Target, the sulfur reduction protein DsrE from an endosymbiont of Galathealinum brachiosum: MVLGLLLITNGYKEDVIGLIKAGLNKGHTVNVFMMDEGVFYCQDKDIVALNDSDKISMSLCDRSCHLRGITAEMIPQSITEGSQLQNAMMHNAADRIINI

Starting design, a 63-residue minibinder: QRRREAEEAIESGEFPVTEESFEKARKILEEDFGAEIIKKVLERLSDENLIFILFDFYAKGLL

Modelled complex:
Amino acid sequence: MVLGLLLITNGYKEDVIGLIKAGLNKGHTVNVFMMDEGVFYCQDKDIVALNDSDKISMSLCDRSCHLRGITAEMIPQSITEGSQLQNAMMHNAADRIINI
Amino acid sequence: QRRREAEEAIESGEFPVTEESFEKARKILEEDFGAEIIKKVLERLSDENLIFILFDFYAKGLL
């Protein structure tokens, strides 16, 4: 099963980690898209470290980063820089969507 | 944020935002991810985020 995790708000680190781990432990695929205030999670080493297999992917909205002073140099190479197109692709592929 | 479509569906009555719909979605998520994490997460989400989750379930025919 495919979980699409849409991260919109900062400040839910433990919930984000818990959901990712729960999905992976159940044998699901987890696709994470970060937008709005959720782009700040790309600077959290504990969250980024979960992006360590072909069962999980992480991407973010470039515009959200630009508006918040996050430059391309500041984004880990393991996270795909994208747009609302990547968000739409995640929704289309997901069996379940959870937004935080 | 693109919540206008959800708000219009709720206002039209085409998508029922009810405790029954929410409880059904919660039980499905608990089965898929585990009850402890789902109860914690759903308890902390805004109503807007909960409504988007329900809308996605409805669009997928799960409700």
């Amino acid at each position: 099963m495919v979980l699409g995790l849409l991260l919109i708000t900062n400040g839910y680190k433990e919930d984000v980690i818990g959901l990712i781990k729960a999905g992976l432990n159940k044998g699901h695929t987890v696709n994470v898209f970060m937008m709005d205030e959720g782009v700040f999670y790309c600077q959290d080493k504990d969250i980024v470290a979960l992006n360590d297999s072909d069962k999980i992917s992480m991407s973010l909205c470039d515009r959200s980063c630009h508006l918040r002073g996050i430059t391309a140099e500041m984004i880990p190479q393991s996270i795909t820089e994208g747009s609302q197109l990547q968000n739409a692709m995640m929704h289309n592929a997901a069996d379940r969507i959870i937004n935080i | 944020q693109r919540r206008r479509e959800a708000e219009e569906a709720i206002e039209s009555g085409e998508f029922p935002v009810t405790e029954e719909s929410f409880e059904k979605a919660r039980k499905i998520l608990e089965e898929d991810f585990g009850a402890e994490i789902i109860k914690k997460v759903l308890e902390r989400l805004s109503d807007e985020n909960l409504i988007f989750i329900l809308f996605d379930f409805y669009a997928k025919g799960l409700l």

The site combined a target helix bearing D15, G18, L19 and G23 with the strand from R96 to I100. From the binder's second helix, F33 lay among target M1, L3, G23, H28 and R96, while L29 rested on target I98. The third helix set I37 against target G18 and L19, and paired K40 and R44 with target D15. The fourth followed the strand, with binder N49, I53, D56 and F57 meeting target N99, I98, I97 and R96 respectively.

All structures and outcomes here were computed predictions, untested by experiment. Each mutant was made from the incumbent, the best design at that point, and compared with it.

## Mutant 1: position 33

As for F to H at position 33, the binder ended up with far worse predicted binding. Phenylalanine had packed among target M1, L3, G23, H28 and R96, whereas the mutant could not be placed reliably. Histidine is smaller and more polar, and probably suited this partly nonpolar pocket poorly. The starting design remained the incumbent.

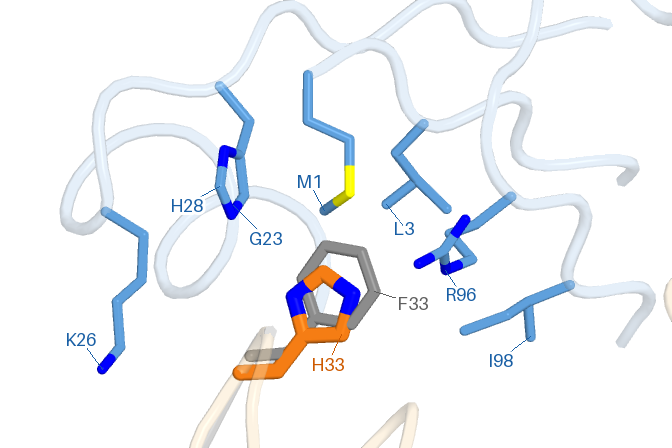
F to H at position 33, overlaid on the earlier pose, with the old side chain gray, the new one orange and target residues including L3, G23 and H28 blue. These views use one predicted model apiece and draw its polar contacts as dashes; the text follows the consensus of the predictions, so the two can differ.

## Mutant 2: positions 32, 33 and 53

The binder with D to A at position 32, F to Y at position 33 and I to T at position 53 was a far stronger predicted hit than the incumbent. Y33 kept a ring against target L3, G23 and H28, exchanged M1 and R96 for A22, and added a hydrogen bond to H28. T53 traded packing on target I98 for hydrogen bonds to N99, including its backbone. A32 only grazed target K26 and H28, giving up the aspartate's contact with M1, backbone hydrogen bond to H28 and salt bridge to R96.

Elsewhere, binder R2 and R44 gained hydrogen bonds to target H91 and Y12 respectively, and binder I28 met target R96. Binder K40 lost its salt bridge to target D15, and K60 left target D95. The two new hydroxyl groups plausibly helped by pairing with polar target atoms, but no edit was tested alone. All three were carried forward.

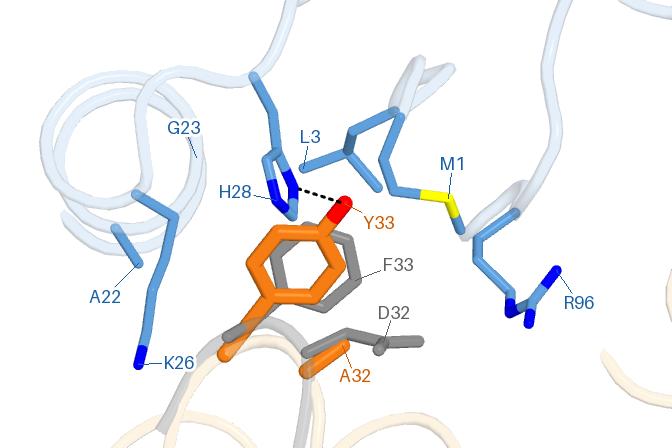
F to Y at position 33 and D to A at position 32, with target L3, A22, G23, K26, H28 and R96.

## Mutant 3: positions 33, 41 and 56

When Y to Q at position 33, V to N at position 41 and D to N at position 56 were introduced, the computed verdict was severe impairment. Y33 had filled the pocket beside target H28, V41 had covered target D15 and L19, and D56 had hydrogen-bonded to target H91 and N99. No dependable pose emerged. Replacing a ring and a nonpolar side chain with amides may have cost packing, though the three effects could not be separated.

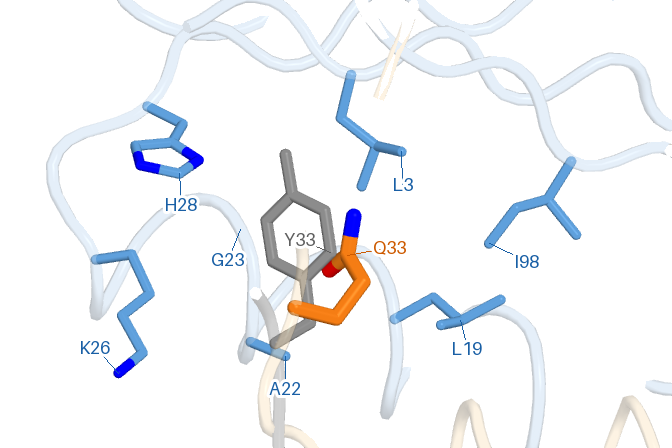
Y to Q at position 33, overlaid on the earlier pose, with target L3, A22, G23 and H28.

## Mutant 4: positions 2, 52 and 56

With R to M at position 2, F to K at position 52 and D to T at position 56, the target was predicted to be held far more weakly. In the incumbent, R2 had hydrogen-bonded to target H91, F52 had leaned on target N99, and D56 had bonded to both. The mutant's placement was uncertain, perhaps because this one patch had been disturbed from several sides.

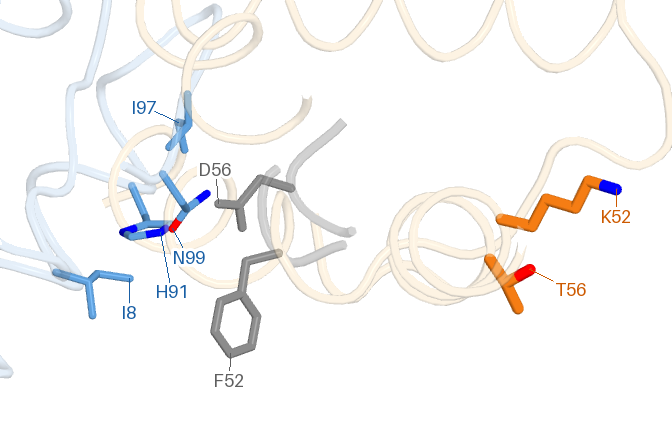
D to T at position 56 and F to K at position 52, overlaid on the earlier pose, with target I8, H91, I97 and N99.

## Mutant 5: position 44

As for R to W at position 44, the binder came out far worse in modelled binding. Arginine had made a salt bridge with target D15 and a backbone hydrogen bond with target Y12. Tryptophan is bulky and uncharged, so the lost charge pair or a poor fit could explain why no convincing complex formed.

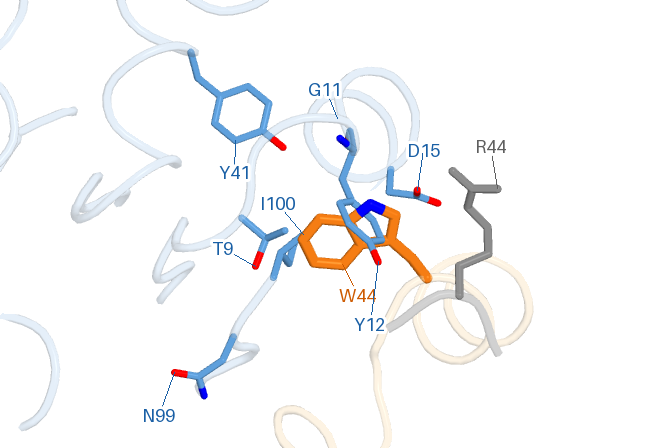
R to W at position 44, overlaid on the earlier pose, with target T9, Y12, D15 and I100.

## Mutant 6: position 44

The binder with R to I at position 44 was a far weaker predicted hit, again without a reliable pose. Isoleucine has neither arginine's reach toward target Y12 nor its charge for D15. Two differently shaped hydrophobic replacements had now fared badly, suggesting that those polar contacts mattered. R44 stayed.

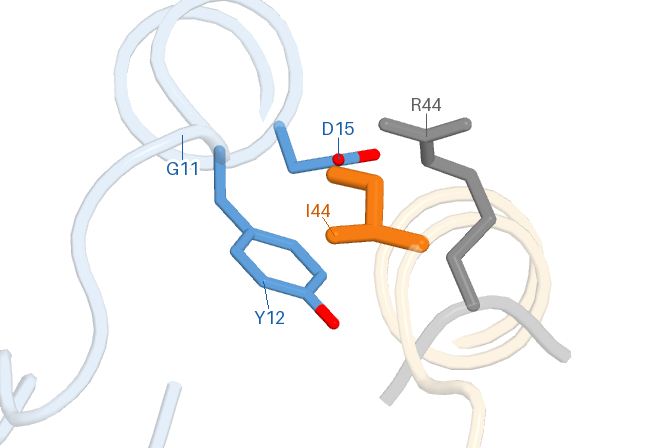
R to I at position 44, overlaid on the earlier pose, with target G11, Y12 and D15.

## Mutant 7: position 25

When A to M at position 25 was introduced, the predicted verdict for binding was improvement. Neither residue, in the second helix, touched the target consistently. Binder L45 gained packing on target Y12, while hydrogen bonds from binder R2 to target H91 and from binder N49 to the target I100 backbone disappeared. Methionine may have adjusted the binder's internal packing, but the contacts gave no clear explanation. The edit was kept.

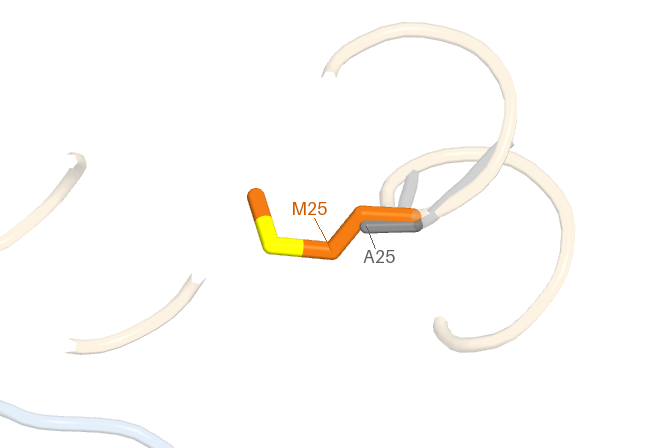
A to M at position 25, with no target residue near enough to draw.

## Mutant 8: position 15

With F to L at position 15, the target was expected to be held about as tightly as before. This loop position had no stable contact with the target in either form, and the incumbent kept its phenylalanine.

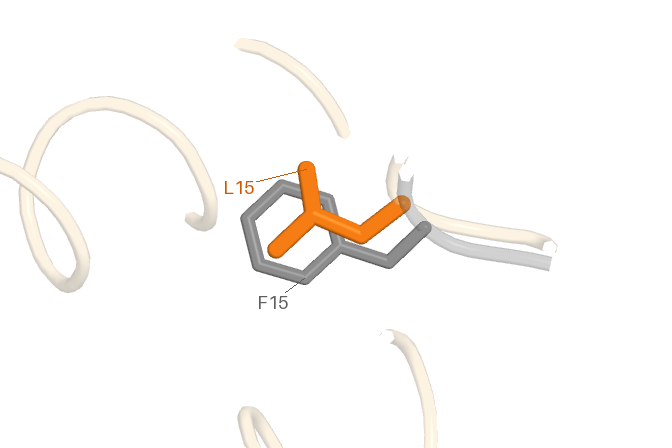
F to L at position 15, with no target residue within drawing range.

## Mutant 9: position 43

As for E to S at position 43, predicted binding ended up about where it had been. Although next to R44 in the third helix, neither glutamate nor serine engaged the target steadily, which probably made the charge dispensable. The edit was not retained.

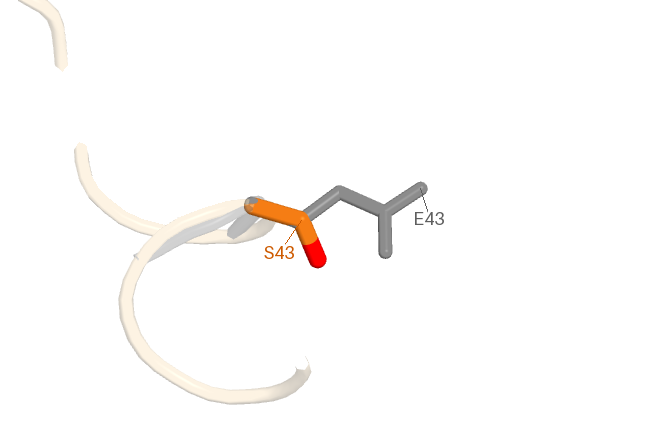
E to S at position 43, with no target residue close enough to show.

## Mutant 10: positions 28, 53 and 57

The binder with I to P at position 28, T to D at position 53 and F to N at position 57 was a far weaker computed hit. I28 and F57 had both rested on target R96, and T53 had hydrogen-bonded to target N99. No trustworthy pose remained. Proline could have distorted the second helix, aspartate could have buried a charge against the strand, and asparagine offered less packing surface; any of these might have contributed.

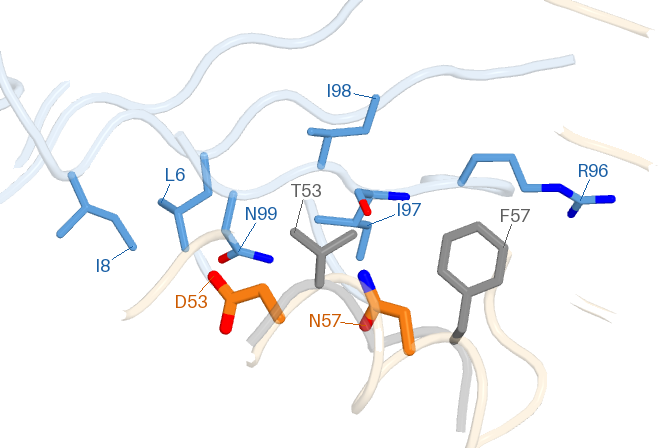
T to D at position 53 and F to N at position 57, overlaid on the earlier pose, with target R96 through N99.

## Mutant 11: positions 37, 38 and 57

When I to V at position 37, I to V at position 38 and F to R at position 57 were introduced, the modelled verdict was a large impairment. I37 had covered target G18 and L19, I38 had brushed target L19 and I98, and F57 had lain against target R96. The mutant had no well-defined placement. Shorter valines may have loosened the packing, and arginine may have been repelled by target R96, but neither effect was isolated.

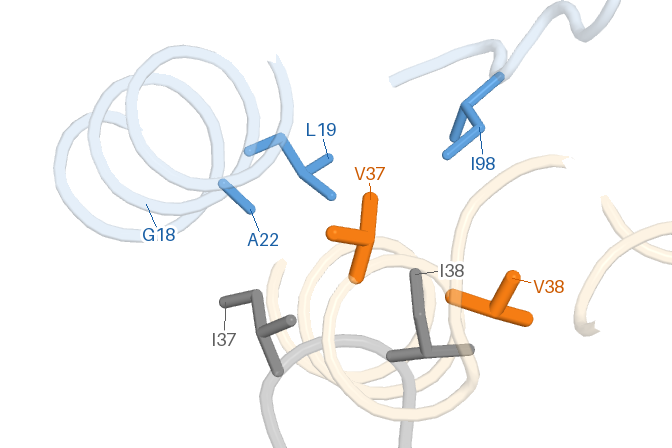
I to V at positions 37 and 38, overlaid on the earlier pose, with target G18, L19, A22 and I98.

## Mutant 12: position 62

With L to A at position 62, the predicted hold on the target was about equally tight. Leucine, in the binder's tail, had packed against target R96, which alanine scarcely reached. Binder I37 also lost contact with target L19. Neither contact appeared essential, and the incumbent stood.

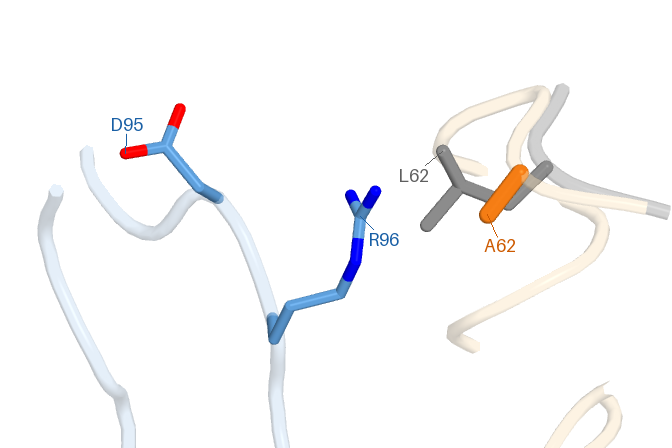
L to A at position 62, with target D95 and R96.

## Mutant 13: position 29

As for L to W at position 29, the binder was predicted to bind far worse. Tryptophan still met target I98, but its surroundings shifted. Binder Y33 lost both its packing and its hydrogen bond with target H28, contacting L19 and I98 instead. Binder D56 left target I97, while A32 gained a backbone hydrogen bond to target H28. The larger side chain apparently pushed Y33 out of position, and the new contacts did not compensate.

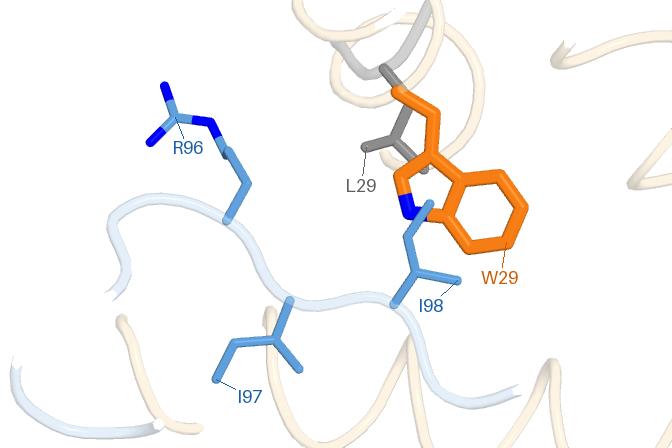
L to W at position 29, with target R96, I97 and I98.

## Mutant 14: position 6

The binder with A to M at position 6 was a stronger predicted hit than the incumbent. This first-helix position made no lasting target contact before or after, so the contacts did not explain the gain. Better packing within the binder was one possibility. The mutant became the incumbent.

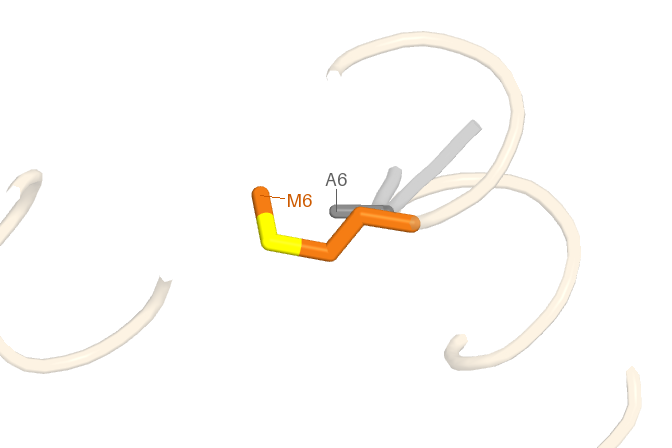
A to M at position 6, with no target residue near enough to draw.

## Mutant 15: position 15

When F to L at position 15 was introduced, this time alongside M6, the computed verdict was essentially no change. The loop residue again had no steady partner on the target. Binder I37 lost its packing on target L19 at no evident cost, and F15 remained.

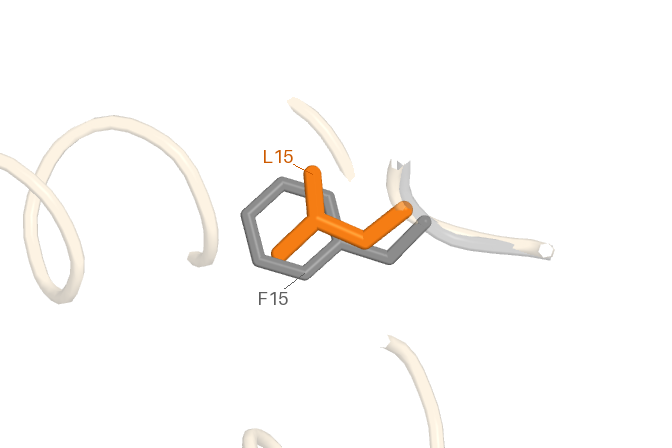
F to L at position 15, with no target residue close enough to show.

## Mutant 16: position 33

With Y to N at position 33, the target was predicted to be held far more weakly. Tyrosine had contacted target L3, A22 and G23 while hydrogen-bonding to H28; the mutant found no reliable pose. Asparagine can also form hydrogen bonds, but lacks the ring's length and surface. Together with the histidine and glutamine mutants, this suggested that polar groups could not substitute for filling the pocket.

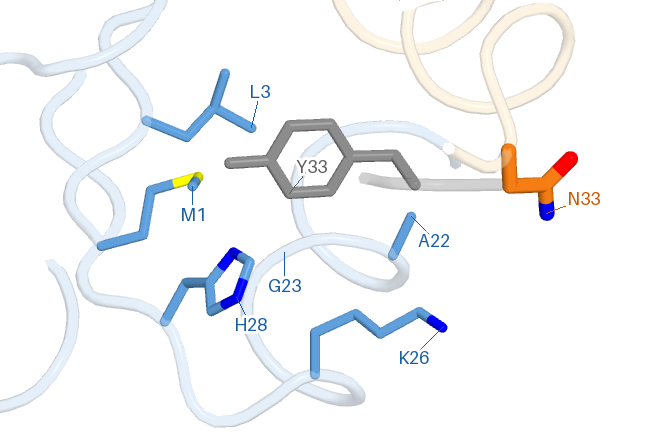
Y to N at position 33, overlaid on the earlier pose, with target L3, A22, G23 and H28.

## Mutant 17: position 19

As for E to P at position 19, the binder ended up with much the same modelled binding. Neither residue contacted the target consistently. The position lay near the start of the second helix, where proline is generally easier to accommodate than in the middle. The edit was not carried forward.

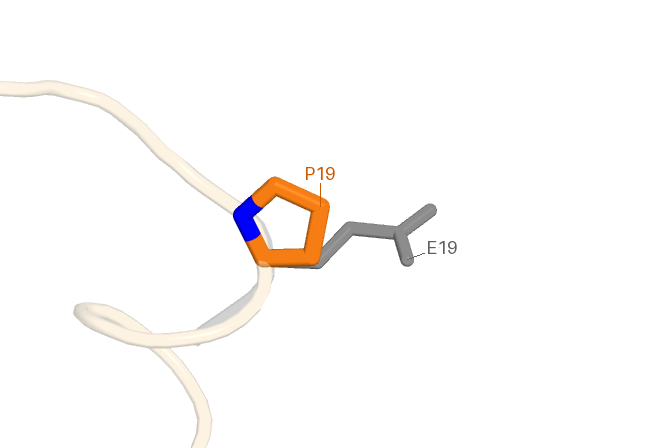
E to P at position 19, with no target residue within drawing range.

## Mutant 18: position 2

The binder with R to L at position 2 was a weaker predicted hit. Arginine, in the first helix, had only skimmed target L6, H91 and N99, and leucine made no steady contact. Binder D56 lost its hydrogen bond to target H91, suggesting that R2 had supported this polar cluster. Binder I37 also left target L19, though that loss had been tolerated before. R2 was retained.

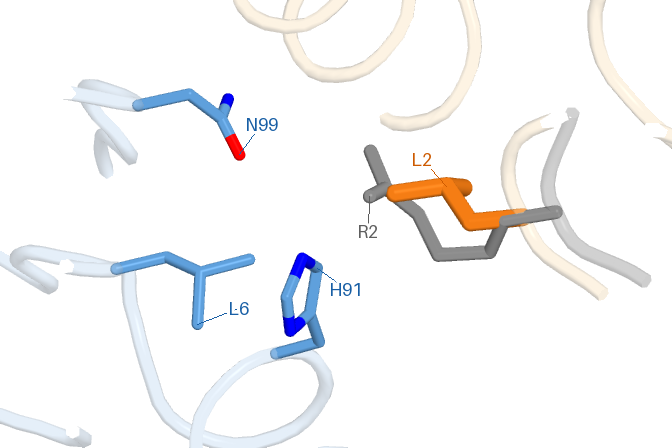
R to L at position 2, with target L6, H91 and N99.

## The final design and what the target favored

The best design was mutant 14: QRRREMEEAIESGEFPVTEESFEKMRKILEEAYGAEIIKKVLERLSDENLIFTLFDFYAKGLL

It carried A to M at positions 6 and 25, D to A at position 32, F to Y at position 33 and I to T at position 53. Its predicted binding was far better than the starting design's, and its interface was modelled with confidence.

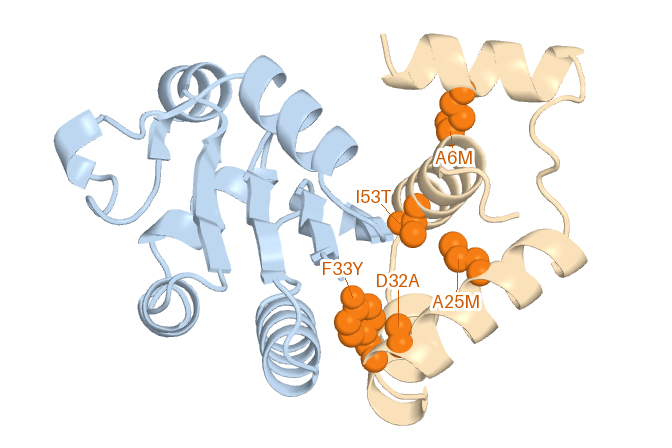
The whole final complex, with the target pale blue, the binder pale orange and side chains that differ from the start as orange spheres.

The predictions favored a large aromatic side chain at binder position 33, with tyrosine both filling the pocket by target L3, A22 and G23 and bonding to H28. They preferred leucine to tryptophan at position 29, over target I98, and a long, positively charged arginine at position 44, beside target D15 and Y12. Single edits also supported arginine at position 2 and, for unexplained reasons, methionine at positions 6 and 25, away from the interface.

Along the target strand, the favored design placed hydrogen-bonding T53 and D56 against target N99, with D56 also reaching H91. It set nonpolar F52 on target N99, I28 and F57 on target R96, and I37 and V41 on the target helix around L19. These preferences were less certain, because those positions changed only in combination. Binder L45, N49 and K60 also made contacts but were never varied.

The edits at binder positions 15, 19, 43 and 62 made little difference. The predictions argued most clearly against smaller polar residues at position 33, hydrophobic replacements at positions 44 and 2, and tryptophan's extra bulk at position 29.